Fitting a nanobody to a mixed surface of backbone and charge

A site that mixes exposed backbone, charged side chains and small hydrophobic patches poses an awkward chemical problem. A binder has to cover the greasy parts while giving each polar group it buries a substitute for water. Here that surface belonged to a putative pterin-4-alpha-carbinolamine dehydratase, and the binder was a nanobody. All structures and outcomes below were computed, and no binding was measured.

Target sequence: MTGLNNEKCEACRRDSPSVTEAEVAELKPQIPDWGLTDENGIPKLNRVFKFKDFQLAMDFTNRLGELAEEQGHHPRLITEWGRVQVTWWTHKIRNLHRNDFVMAAKSDQIFENIPQE

Starting nanobody: EVQLVESGGGLVQPGGSLRLSCAASGFNFGYYYMSWVRQAPGKGLEWVAVISASGSEIDYVDSVKGRFTISRDNAKKSLYLQMNSLRAEDTAVYYCARADIIITDGGEIRIQVRGQGTLVTVSS

Modelled complex:
């Protein structure tokens, strides 16, 4: 039995199916701090992570960048003093794929591993 | 069918207050970032405020900071905008929308899911 944060991304093609409403209902509760946006008709997963300073925000950003390279799936990152906004969606399908939920869960795990003291 | 229905608009004097409400149906309201956008007569859409799915992250356009408060009640599938210290320049049709922009995008606003709007007129 595996949680989303332990799952690896699968290959995605332009014809890969997007998540269904039933799949979202199963997956979304596993990433409760993430929310959906409707950006020009493209559903995306968003979360803002808060930090005490810019250095920690940059550390988180860099760790997410490493994860993205490892998994072959990449987010939008907006890094500011004390905050990082992370957005996951799958460009090839202009929609959400299971990979986006997997990466959201891994993003949460990275956040919990960053020392905030 | 996805629906967003705004209410609470009206005529108010400068310095007055109004509370807008938005009733959502046909989608998982508690999963979505929600926003208020407005359109002044003869103008384009202006983003006003955004609130995260849980309500933990909130932001406003600078012109309304300190005067407007966005809130939500996920159990009631409702979004709110408390507008205080209203000014003539706040006159607009206000729309409840699933968030299209999270503050940092200066590009053109295109709203795929919004209601029909509620008119707020601030006039002496």
């Amino acid at each position: 039995m595996t949680g989303l944060n332990n799952e690896k991304c699968e290959a995605c093609r332009r014809d890969s199916p997007s998540v269904t409403e039933a799949e979202v209902a199963e997956l979304k509760p596993q990433i409760p701090d993430w929310g959906l946006t409707d950006e020009n008709g493209i559903p995306k997963l968003n979360r803002v992570f808060k930090f005490k300073d810019f250095q920690l925000a940059m550390d988180f950003t860099n760790r997410l960048g490493e994860l993205a390279e490892e998994q072959g799936h990449h987010p939008r990152l907006i890094t500011e003093w004390g905050r990082v906004q992370v957005t996951w969606w799958t460009h090839k399908i202009r929609n959400l794929h299971r990979n986006d939920f997997v990466m959201a869960a891994k993003s949460d795990q990275i956040f919990e591993n960053i020392p905030q003291e | 069918e996805v629906q967003l229905v705004e209410s609470g608009g009206g005529l108010v004097q400068p310095g007055g207050s109004l509370r807008l409400s938005c009733a959502a149906s046909g989608f998982n309201f508690g999963y979505y970032y929600m926003s208020w956008v407005r359109q002044a007569p003869g103008k384009g859409l202006e983003w006003v405020a955004v609130i995260s799915a849980s309500g933990s992250e909130i932001d406003y356009v600078d012109s309304v900071k300190g005067r407007f408060t966005i809130s939500r009640d996920n159990a009631k599938k409702s979004l709110y905008l408390q507008m205080n210290s209203l000014r003539a320049e706040d006159t607009a049709v206000y729309y409840c929308a699933r968030a299209d922009i999270i503050i940092t995008d200066g590009g053109e606003i295109r709203i795929q899911v919004r209601g029909q709007g509620t008119l707020v007129t601030v006039s002496s």

Residues are numbered sequentially along each chain, without an antibody numbering scheme. At the start, the nanobody's first binding loop, CDR1, gathered Tyr31, Tyr32 and Tyr33 around target Leu36. CDR2 reached target Lys50, and CDR3 lay along target Asp38 to Gly41. Each trial was made from the best design so far, called the baseline, and compared with it.

Trial 1 made the replacement Y32L in CDR1, and the modelled interface deteriorated sharply. Binder Tyr32 had rested against target Leu36, whereas the variant could not be placed reliably. Leucine is hydrophobic too, so the ring's shape or reach probably mattered.

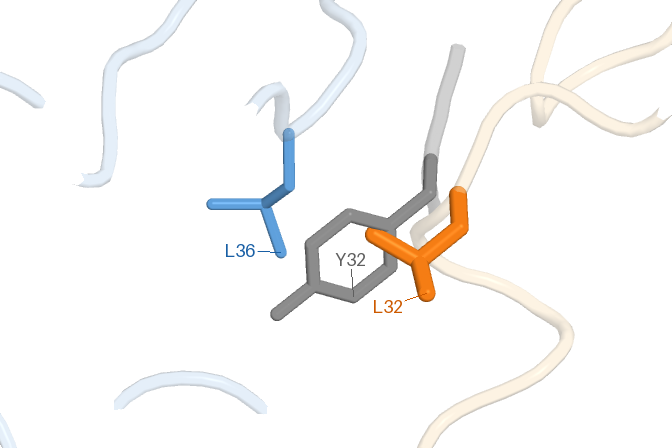
Y32L beside target Leu36, with the old side chain in gray, the new one in orange and the target in blue. Here and below, any dashes link polar atoms that lie close in one sampled model; the text follows the consensus of the predictions, so the two can differ.

Trial 2 combined A99V and D105G in CDR3 and scored above the baseline, so both were carried forward. Binder Val99 lost alanine's backbone hydrogen bond to target Asp38 and only grazed Leu36 and Thr37. Binder Asp105 had lacked a steady partner, but the Gly105 backbone bonded to target Glu80, while binder Ile101 settled against target Glu39. Removing a negative charge near Glu80 may have helped, though neither replacement was tested alone.

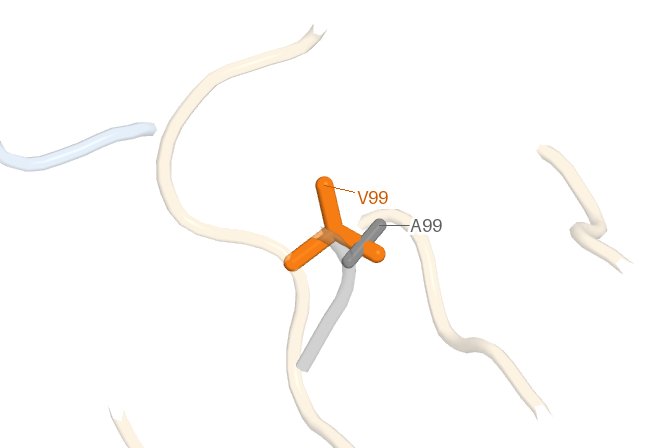
A99V, with the old binder laid onto the new pose and no target residue near enough to draw.

With A53N and S54H in CDR2, trial 3 was predicted to bind more weakly. Binder Asn53 and His54 hydrogen-bonded to the target backbone at Trp34 and Pro32, respectively. However, the pose shifted, binder positions 54 and 56 lost their bonds to target Asp33, and binder Asp59 lost its salt bridge to target Lys50. The new bonds apparently did not repay those losses.

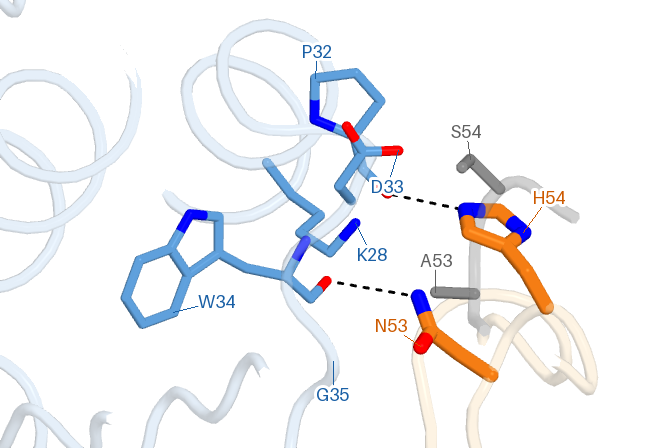
A53N and S54H near target Lys28, Pro32, Asp33, Trp34 and Gly35.

Trial 4, S54L alone, scored far below the baseline. Leucine lay against target Pro32 and Asp33 but had no hydroxyl to hydrogen-bond with the latter. Binder Ser56 also let go of Asp33, and binder Tyr33 lost its bond to the target Val48 backbone. A bulky, greasy group seems a poor neighbour for this carboxylate.

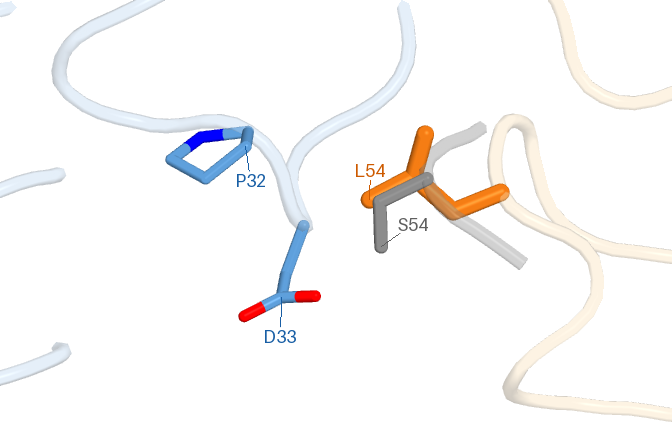
S54L beside target Pro32 and Asp33.

Trial 5 joined Y31Q in CDR1 with I101Y and I103L in CDR3, and predicted binding was much weaker. Binder Tyr31 had covered target Val24, Lys28 and Leu36, while the isoleucines had met target Glu39 and brushed Gln85. No dependable pose remained. Losing the Tyr31 ring is a plausible cause, but it was not isolated.

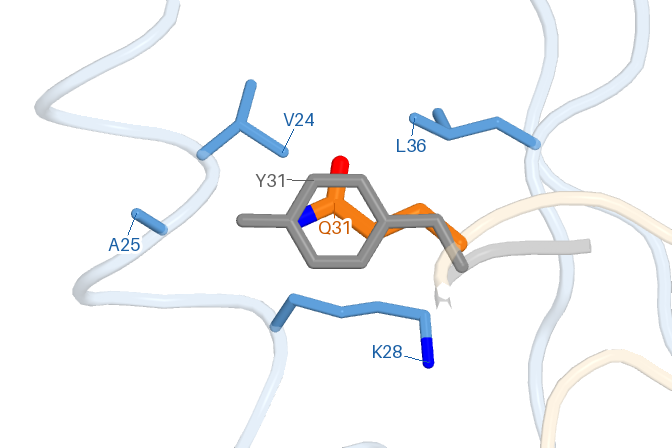
Y31Q among target Val24, Ala25, Lys28 and Leu36.

In trial 6, I102L in CDR3 left the modelled interface about as good as before and was not kept. Packing against target Gln85 gave way to a backbone hydrogen bond with it, apparently an even trade.

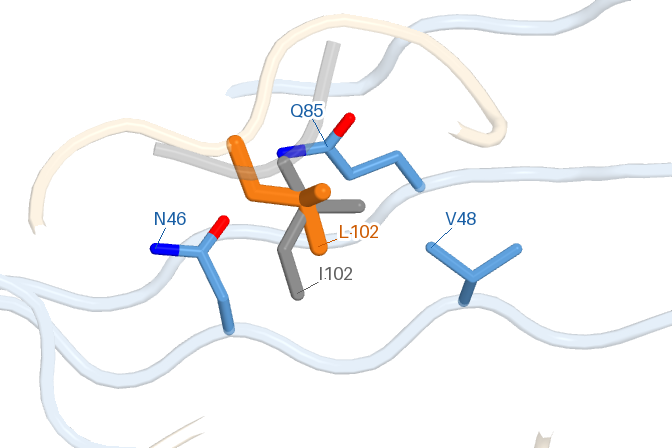
I102L near target Asn46, Val48 and Gln85.

Trial 7 changed all three loops with Y32L, D59Y and G105K, and scored far below the baseline. Binder Asp59 had formed salt bridges with target Lys50 and Arg83, which tyrosine cannot do. The variant had no trustworthy pose, but Y32L had caused that by itself, so little could be learned about its companions.

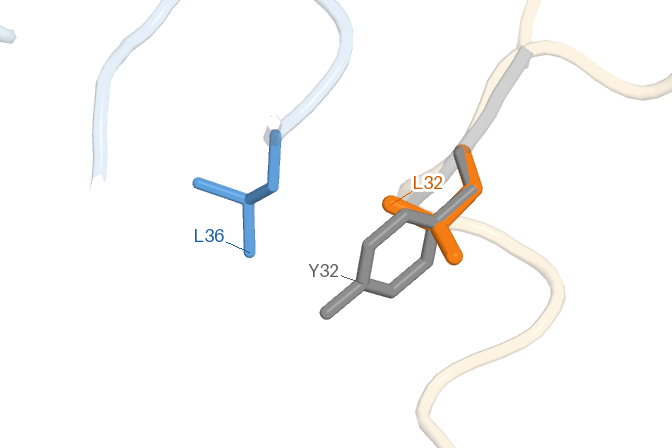
Y32L beside target Leu36, with the variant laid onto the earlier design's pose.

Trial 8 paired Y32R with G105Y, and the modelled interface deteriorated. Binder Arg32 still touched target Leu36 and added a hydrogen bond to its backbone. Binder Tyr105 kept the backbone bond to target Glu80 and leaned on Glu80 and Arg83. These apparent gains do not explain the result.

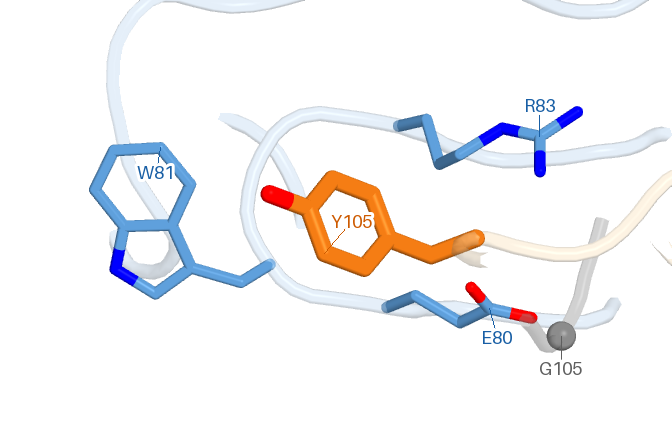
G105Y near target Glu80, Trp81 and Arg83.

Y31P and S54T, in trial 9, were predicted to make binding far weaker, and the pose became uncertain. Proline lacks both the ring that had covered target Val24, Lys28 and Leu36 and a backbone NH. Threonine added a methyl group where serine had bonded to target Asp33. Either change could have contributed.

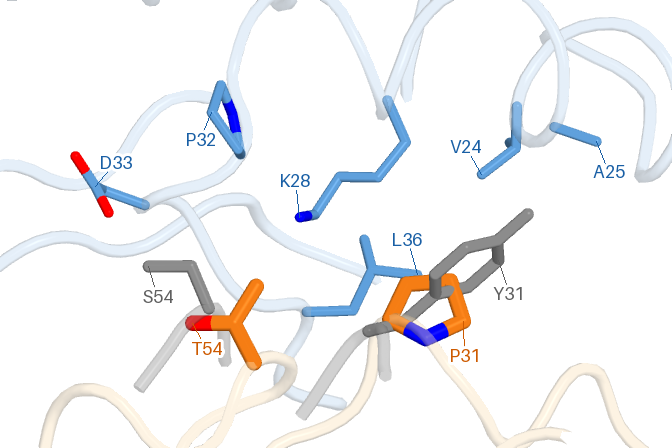
Y31P and S54T with target Val24, Lys28, Pro32, Asp33 and Leu36.

Trial 10 made G30A, D59T and G105S, one in each loop, and scored level with the baseline, which stayed. Binder Ala30, like glycine, only skimmed target Lys28. Binder Thr59 gave up the salt bridges to target Lys50 and Arg83, while binder Ser105 hydrogen-bonded to target Glu80 and Arg83. Loss and gain may have cancelled.

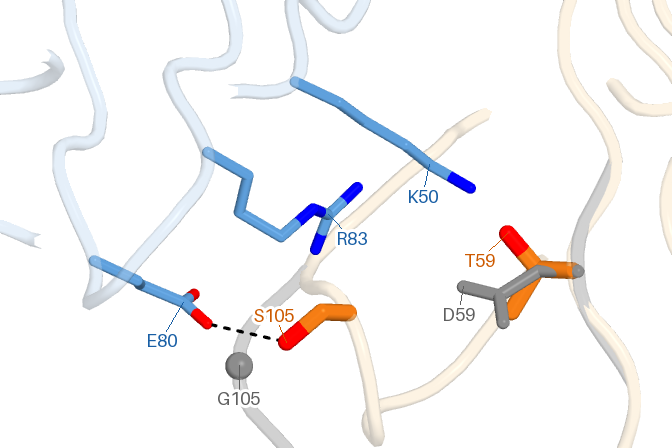
G105S and D59T near target Lys50, Glu80 and Arg83, with the old binder laid onto the new pose.

After Y33D in CDR1, in trial 11, the modelled interface deteriorated greatly. Binder Tyr33 had lain over target Gly35 and hydrogen-bonded to the Val48 backbone, whereas aspartate hardly reached Gly35. It was probably too short for either job, and its charge may have been unwelcome near target Asp33.

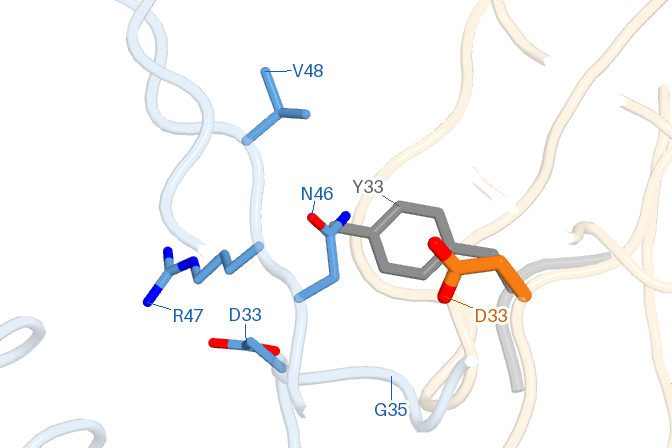
The binder's Y33D among target Asp33, Gly35, Asn46, Arg47 and Val48.

Trial 12 introduced A53P in CDR2, was predicted to bind more tightly, and became the baseline. Alanine had made only glancing contacts, but proline sat against target Asp33 and Gly35, and binder Tyr33 gained contact with target Arg47. The compact ring probably filled a small gap and may have steadied the loop.

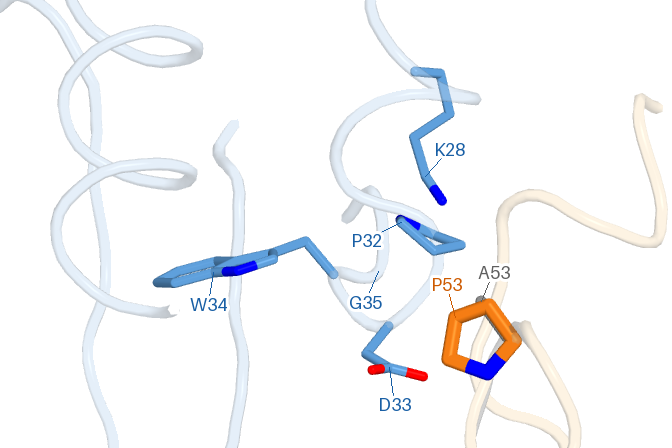
A53P near target Lys28, Pro32, Asp33, Trp34 and Gly35.

Trial 13, P53Y, scored far below this new baseline. Proline's fit against target Asp33 and Gly35 gave way to a complex that could not be modelled with confidence. Taken with the alanine and asparagine variants, this suggests room for only a compact side chain.

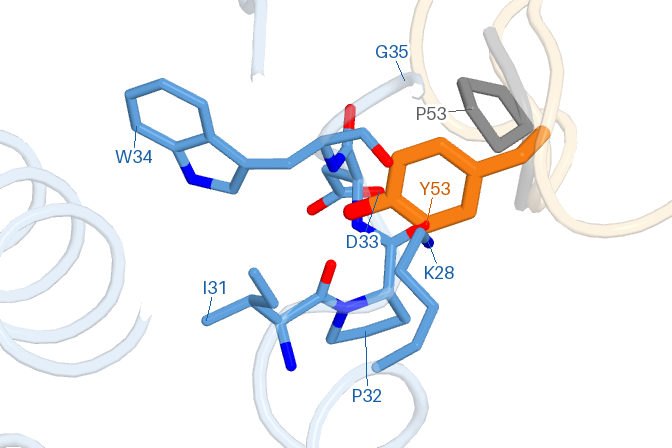
P53Y near target Lys28 and Ile31 through Gly35, with the variant laid onto the earlier design's pose.

Trial 14 altered CDR2 with S54G, E57D and I58T, and the modelled interface improved, so all three were kept. The backbone of binder Gly54 bonded to target Pro32 and Asp33, and binder Ser52 and Gly55 gained hydrogen bonds to Asp33 too. Binder Asp57 retained the salt bridge to target Arg47, despite sitting near the like charge of Asp33, and binder Thr58 retained a backbone bond to target Lys50. Glycine may have let the loop wrap closer than larger residues could, although the credit belongs to the set.

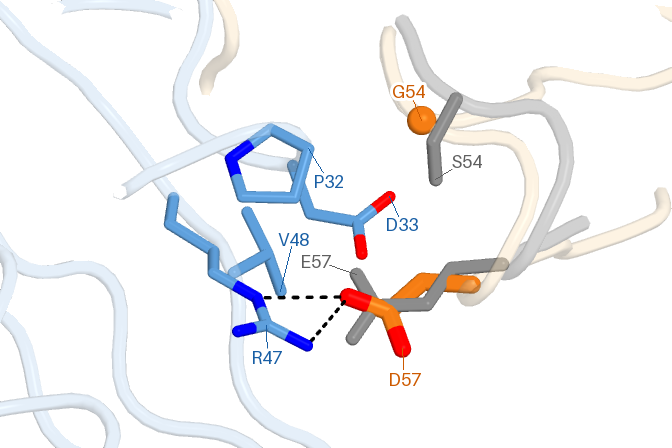
E57D and S54G with target Pro32, Asp33, Arg47 and Val48.

Predicted binding was essentially unchanged by T104A in CDR3, and this replacement, trial 15, was not adopted. Threonine's hydrogen bond to target Glu80 disappeared, and a backbone bond to target Gln85 perhaps made up for it.

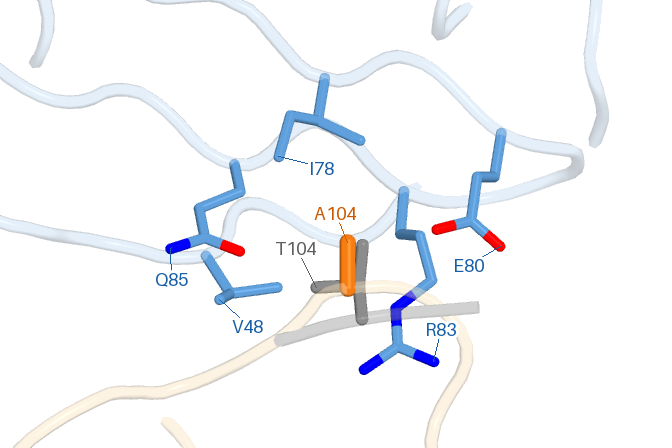
T104A near target Val48, Ile78, Glu80, Arg83 and Gln85.

Trial 16 combined Y32L, S56Y and D100S across the three loops and was predicted to bind more weakly. Binder Leu32 scarcely met target Leu36. Binder Tyr56 rested on target Pro32 and Asp33 but lost serine's side-chain bond to Asp33, and binder Ser100 lost a backbone pairing with target Asp38. Any of these could have mattered.

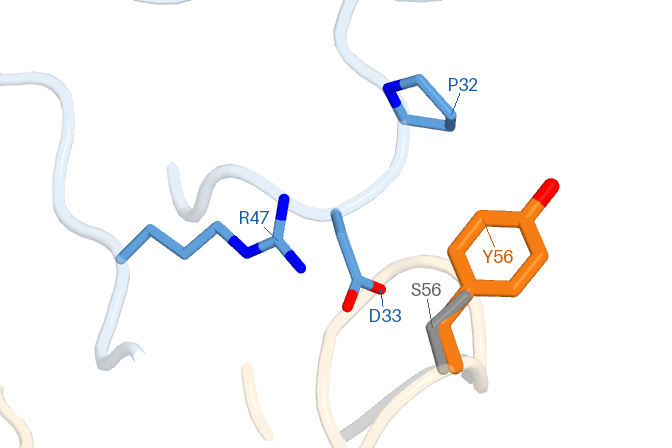
S56Y beside target Pro32, Asp33 and Arg47.

Trial 17 made I102T and G105R in CDR3 and scored about the same, leaving the baseline in place. Binder Thr102 lost the packing against target Val48 and the bond to Gln85, and binder Arg105 found no steady partner. New contacts may have compensated, including binder Ile103 against target Val48 and a bond from binder Gly30 to target Lys28.

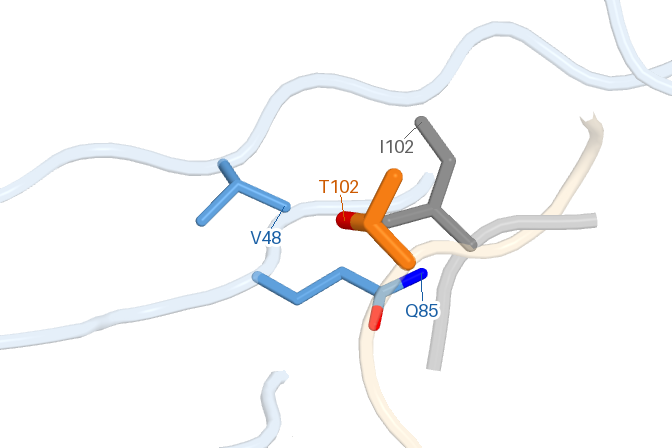
I102T beside target Val48 and Gln85.

The best design was therefore the one from trial 14, carrying A53P, S54G, E57D, I58T, A99V and D105G. It scored far above the starting nanobody, and its interface was predicted with confidence.

Final nanobody: EVQLVESGGGLVQPGGSLRLSCAASGFNFGYYYMSWVRQAPGKGLEWVAVISPGGSDTDYVDSVKGRFTISRDNAKKSLYLQMNSLRAEDTAVYYCARVDIIITGGGEIRIQVRGQGTLVTVSS

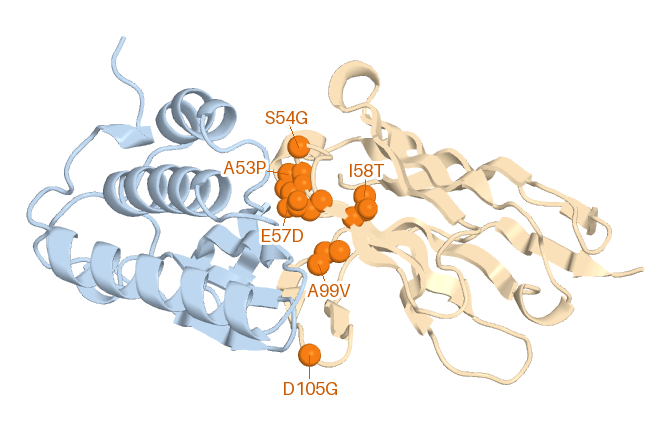
The whole final complex, with the target in pale blue, the binder in pale orange and side chains that differ from the start as orange spheres.

The predictions favor an interface carried by CDR1 and CDR2. In CDR1 they favor tyrosines at binder positions 31, 32 and 33, covering the target patch around Leu36 and reaching the Val48 backbone. The evidence is clearest at 32 and 33, which were each changed alone. In CDR2 they favor a compact proline at 53, surrounded by serines and glycines that offer hydroxyls and backbone hydrogen bonds to target Asp33.

Acidic residues at binder positions 57 and 59 suit target Arg47 and Arg83 in the model, though the charge at 59 was dispensable in one combination. CDR3 bonds to target Asp38, Glu80 and Gln85 largely through its backbone, and it tolerated several replacements at 102, 104 and 105. The predictions argue most strongly against stripping the aromatic rings from CDR1 or crowding target Asp33 with bulky side chains at binder positions 53 and 54.